Interviewer: The target is a DUF2690 domain-containing protein from Actinomycetes: MKISVARKSLAVATAAIALTVGLAGSADAAAYDGQAPISSGCANSAITARSNAIYVGGTQVGTIELRYSTSCRTAWARVRPTGPYGGATVTRIPGYDWYRCDSLSWNSSMGQYTCYTPMLNDAGVQSYARGSTSASNGFNSDDVETGRY

The starting binder is a 72-residue minibinder: NIEMTKEEVFAYFLKLANEGVSKEAAFATFDQVIIDAPEKDKAELRKIHKDFYLYLMFGIKSPLTKKVLAAQ

How does it sit?

Designer: Its short opening strand pairs with the target's I3 and V5, while its second helix lies against target V5, S9 and L10. Its third helix reaches target I3 and a separate patch around P84, W106 and Y113. All structures and binding outcomes here are computed predictions, not measurements. Each step mutates the parent, the best binder so far.

Interviewer: If we introduce Q to E at position 32 and A to V at 37, should we expect improvement?

Designer: No, expect no meaningful change. Position 32 only grazes target S9 either way, and V37 merely brushes target S4 and V5. Both seem too peripheral here to matter much, so the parent stays.

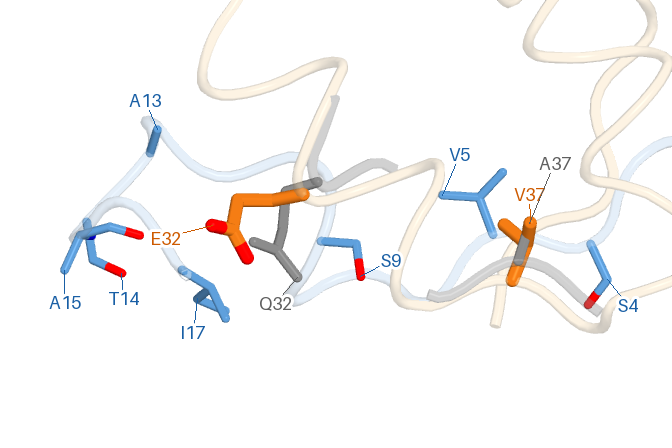
Q to E at 32 and A to V at 37 near target S4, V5 and S9, with old side chains gray, new ones orange and target residues blue. The close-ups each come from a single predicted structure, whose polar contacts are dashed; the discussion ignores those that don't recur across predictions.

Interviewer: Could I to L at position 2 and L to F at 54 boost binding?

Designer: Yes, a large boost is predicted. L2 keeps the backbone hydrogen bond to target V5 and the contact with R7. In the third helix, L54 meets only target P84, whereas F54 also reaches L104 and Y113. The broader ring plausibly fills that hydrophobic patch better, though neither mutation is tested alone. Both carry forward.

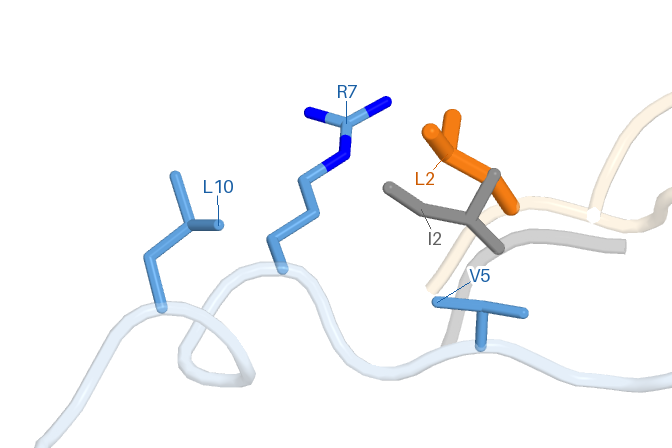
I to L at 2, with target V5, R7 and L10.

Interviewer: Take L to E at position 2, P to F at 38, D to E at 41 and E to Y at 44. Stronger or weaker?

Designer: Much weaker, by prediction, with no reliable placement on the target. In the parent, all four contact the target's first few residues, and D41 hydrogen-bonds to the backbone of target S4. Lengthening that side chain while adding two rings nearby may disturb the fit.

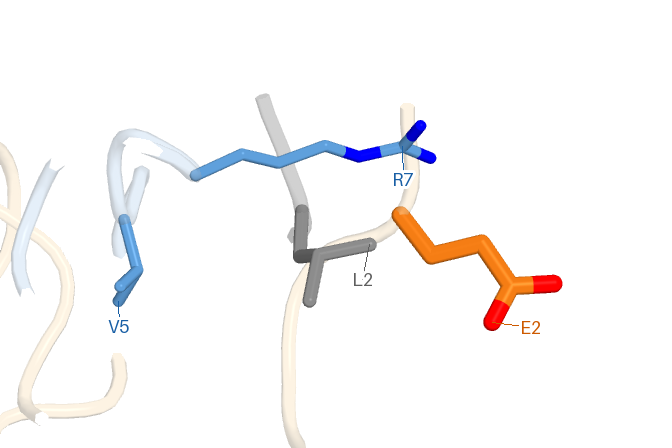
L to E at 2 near target V5 and R7, with the variant laid onto the parent's pose.

Interviewer: Should we expect improvement from E to W at position 44 and F to W at 54?

Designer: No, expect a steep decline, with no dependable pose. The parent's E44 rests against target I3, and its F54 among target P84, L104 and Y113. Tryptophan may be too bulky at either site.

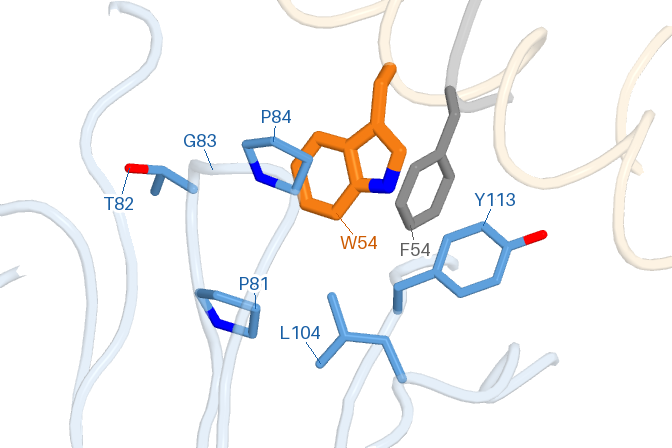
F to W at 54, with target P84, L104 and Y113.

Interviewer: Could V to I at position 9, H to Q at 49, K to R at 50 and Y to F at 53 boost binding?

Designer: Yes, predicted binding rises greatly, and the pose shifts. Binder I9 now rests on target I3 and V5, where valine only skimmed V5. Positions 49, 50 and 53 leave target Y113 for a sheet surface around W98. Q49 hydrogen-bonds to that tryptophan. R50 lies against it and hydrogen-bonds to target T91 and Y128, despite the like charge of nearby R130. F53 meets target T89, W98, R100 and D102, while F54 leaves P84 for the same sheet. This mix of ring packing and hydrogen bonds probably explains the gain, but the credit is shared. All four enter the parent.

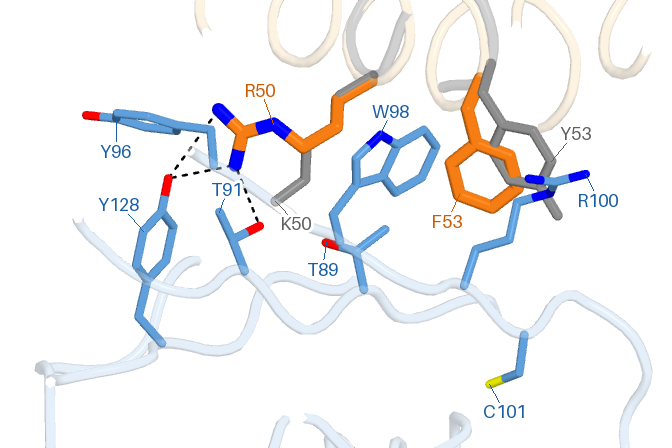
Y to F at 53 and K to R at 50 near target T91, W98, R100 and Y128, with the old binder laid onto the new pose.

Interviewer: With F to V at position 27 and A to G at 28, is the binder stronger or weaker?

Designer: Far weaker in the prediction, and its position becomes uncertain. The parent's F27 covers target W98 and R100, which valine may be too short to do. A28 scarcely meets target A13, but glycine could loosen the second helix.

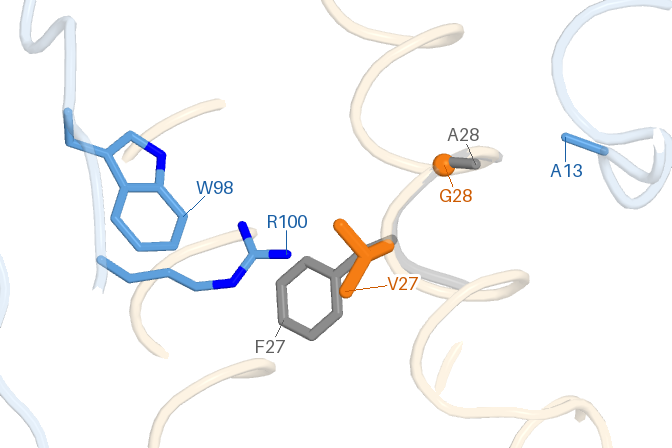
F to V at 27 and A to G at 28 near target A13, W98 and R100, overlaid on the parent's pose.

Interviewer: If we introduce I to V at position 9, Y to K at 12, F to L at 27 and E to K at 44, should it improve?

Designer: No, expect a large decline. V9 loses target I3, K12 loses tyrosine's hydrogen bond to the backbone of target L10, and L27 keeps target R100 but loses W98. K44 adds target M1, and binder D31 gains a salt bridge to target R100, but the losses apparently outweigh these.

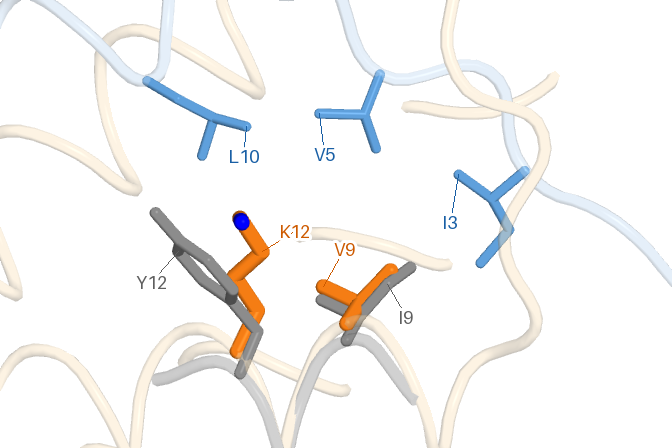
Y to K at 12 and I to V at 9, with target I3, V5 and L10.

Interviewer: Could E to D at position 3 and F to Y at 58 strengthen binding?

Designer: No, they likely reduce it sharply, leaving no trustworthy pose. The parent's E3 lies along target K2 and S4, and its F58 against target G86, G87 and S132. Glycines let a ring approach the backbone closely, so an added hydroxyl may not fit. The shorter aspartate could also contribute.

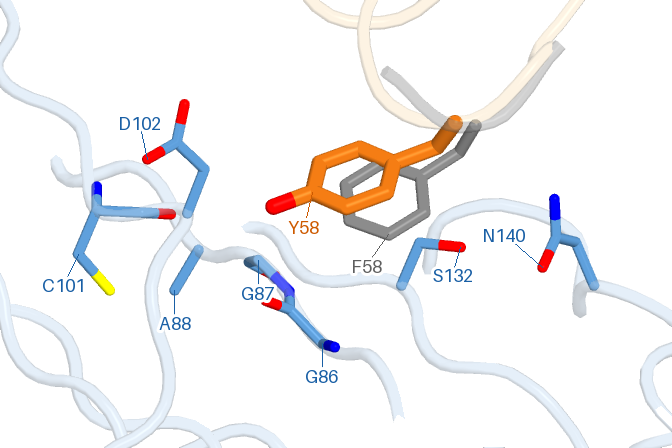
F to Y at 58 near target G86, G87 and S132, overlaid on the parent's pose.

Interviewer: Would L to E at position 2 and Q to H at 32 make it stronger or weaker?

Designer: Neither; the prediction is comparable. E2 keeps the backbone pairing with target V5 and forms a salt bridge with R7. Position 32 trades target S9 for I17, and binder F58 loses its hydrogen bond to target N140. Gains and losses may cancel, and the parent stays.

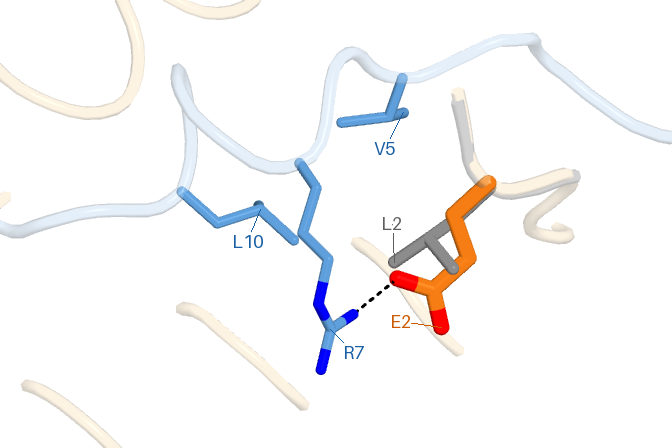
L to E at 2, with target V5, R7 and L10.

Interviewer: Should we expect improvement from P to A at position 38, D to A at 51, F to P at 54 and F to M at 58?

Designer: No, expect a severe decline, with no settled pose. This removes P38 from beside target S4, the acid that pairs with target R130, and two rings covering the target's sheet. Proline at 54 could also kink the third helix.

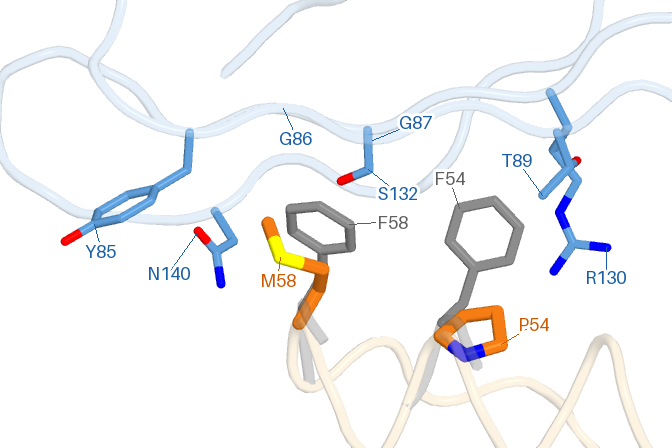
F to M at 58 and F to P at 54 near target G87, T89, R130 and S132, overlaid on the parent's pose.

Interviewer: Could L to M at position 2, E to K at 3, A to L at 28 and K to N at 47 boost binding?

Designer: No, binding likely falls a long way, and the placement is unreliable. K3 would put a positive charge beside target K2, and N47 may not reach target Y96 as lysine does. With four mutations, the cause stays open.

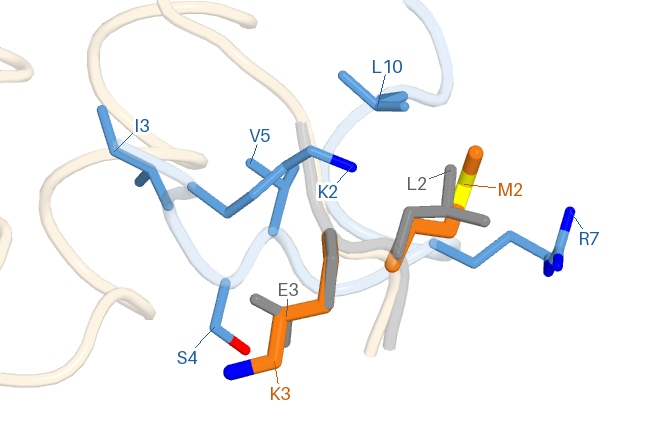
L to M at 2 and E to K at 3 near target K2, S4, V5 and R7, overlaid on the parent's pose.

Interviewer: What about A to K at position 28 and F to Y at 53, stronger or weaker?

Designer: Much weaker, as modeled. K28 makes no lasting target contact, while Y53 keeps phenylalanine's neighbors and adds a hydrogen bond to the backbone of target C101. Elsewhere, binder D41 loses its bond to target S4, and F54 loses target S132. The local contacts don't explain so large a drop.

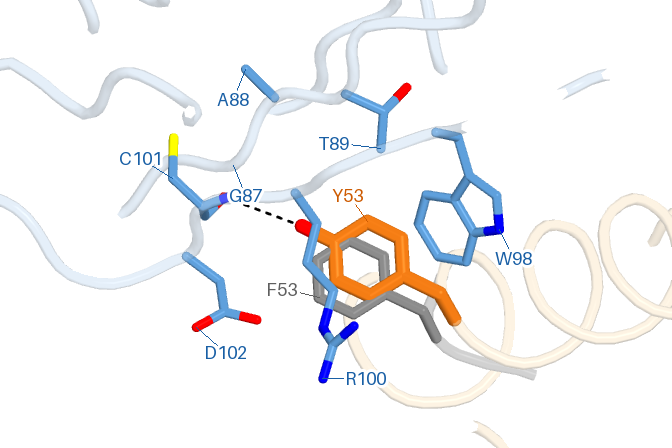
F to Y at 53, with target W98, R100, C101 and D102.

Interviewer: If we introduce T to S at position 29 and F to H at 53, should it improve?

Designer: No, expect a large decline and an uncertain pose. The parent's T29 touches target L10 and hydrogen-bonds to the backbone of A13. Serine keeps the hydroxyl but lacks the methyl, and the smaller, more polar histidine may cover target W98 less well.

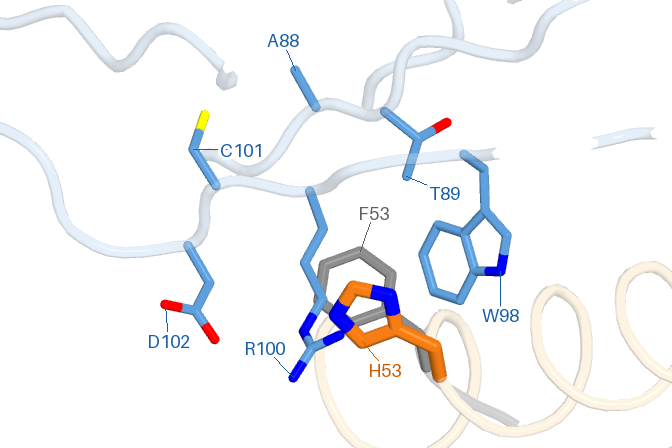
F to H at 53 near target T89, W98 and R100, overlaid on the parent's pose.

Interviewer: Could E to R at position 44 and Q to L at 49 boost binding?

Designer: No, binding likely stays level. R44 keeps target I3 and adds M1. L49 gives up the hydrogen bond to target W98 but still rests against it, suggesting that bond is dispensable. The parent is kept.

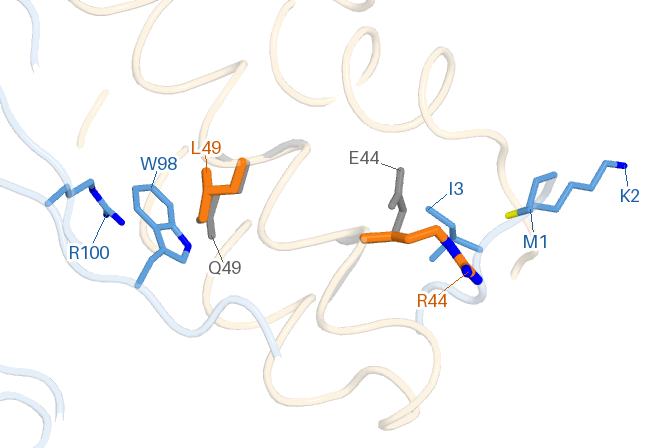
E to R at 44 and Q to L at 49, with target M1, I3 and W98.

Interviewer: With Y to A at position 12 and Q to H at 49, is it stronger or weaker?

Designer: Far weaker by prediction, with no credible pose. Alanine removes the ring and hydroxyl that engage target L10, and a rigid histidine may suit target W98 less than glutamine or leucine does.

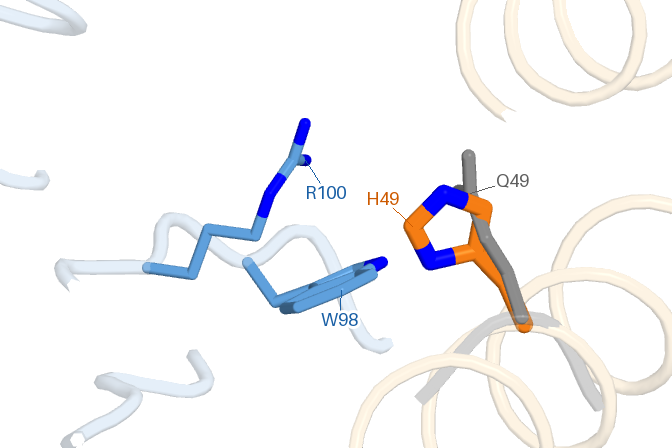
Q to H at 49 near target W98 and R100, overlaid on the parent's pose.

Interviewer: Should we expect improvement from L to I at position 2, Q to Y at 49, F to Y at 53 and F to L at 54?

Designer: No, expect a steep decline, with the binder's placement unresolved. Two tyrosines may crowd target W98, while leucine offers less surface to target T89, R130, S132 and D143 than F54 does.

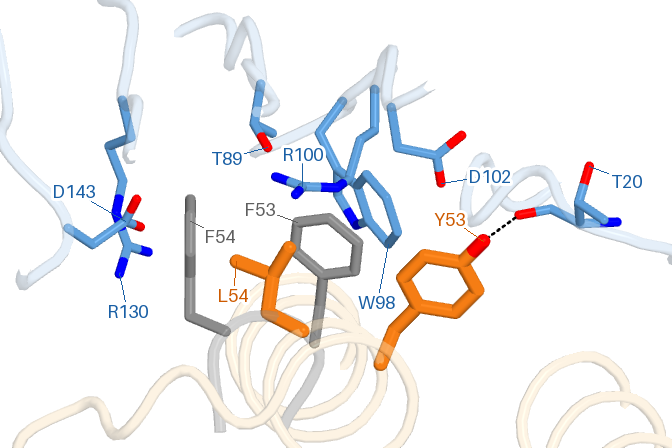
F to Y at 53 and F to L at 54 near target T89, W98 and R130, overlaid on the parent's pose.

Interviewer: Which design comes out best?

Designer: The parent from step five, carrying L2, I9, Q49, R50, F53 and F54. It has a confidently modeled interface and is predicted to bind far better than the start.

Its sequence is: NLEMTKEEIFAYFLKLANEGVSKEAAFATFDQVIIDAPEKDKAELRKIQRDFFFYLMFGIKSPLTKKVLAAQ

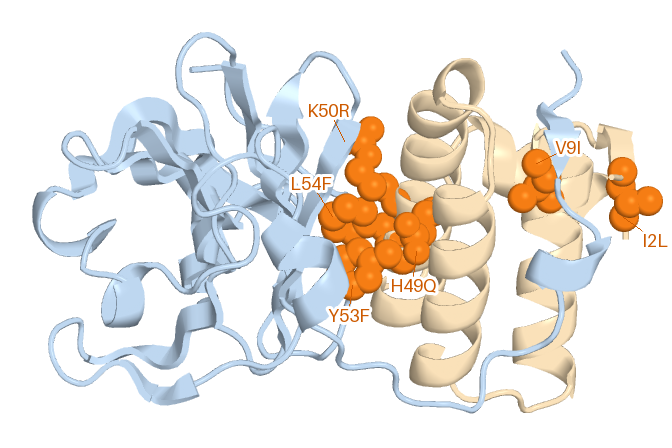
The final complex, with the target pale blue, the binder pale orange and side chains that differ from the start as orange spheres.

Interviewer: What does this target want from a binder?

Designer: The predictions favor holding two regions. At the target's N-terminal stretch, they favor backbone pairing through binder positions 2 and 4, hydrophobic I9 against target I3 and V5, and Y12 and T29 packing and hydrogen-bonding around target L10 and A13.

On the target's sheet, they favor phenylalanines at binder positions 27, 53, 54 and 58, glutamine or leucine at 49 against target W98, R50 reaching target T91 and Y128, and acidic R130 pairing through binder D51. Binder R46 adds a salt bridge to target D97.

Binder positions 2, 32 and 44 tolerate some variation. The predictions discourage shrinking the aromatic side chains, making those phenylalanines more polar, or putting a ring at 49 in this pose, though each warning comes from mutations made in combination.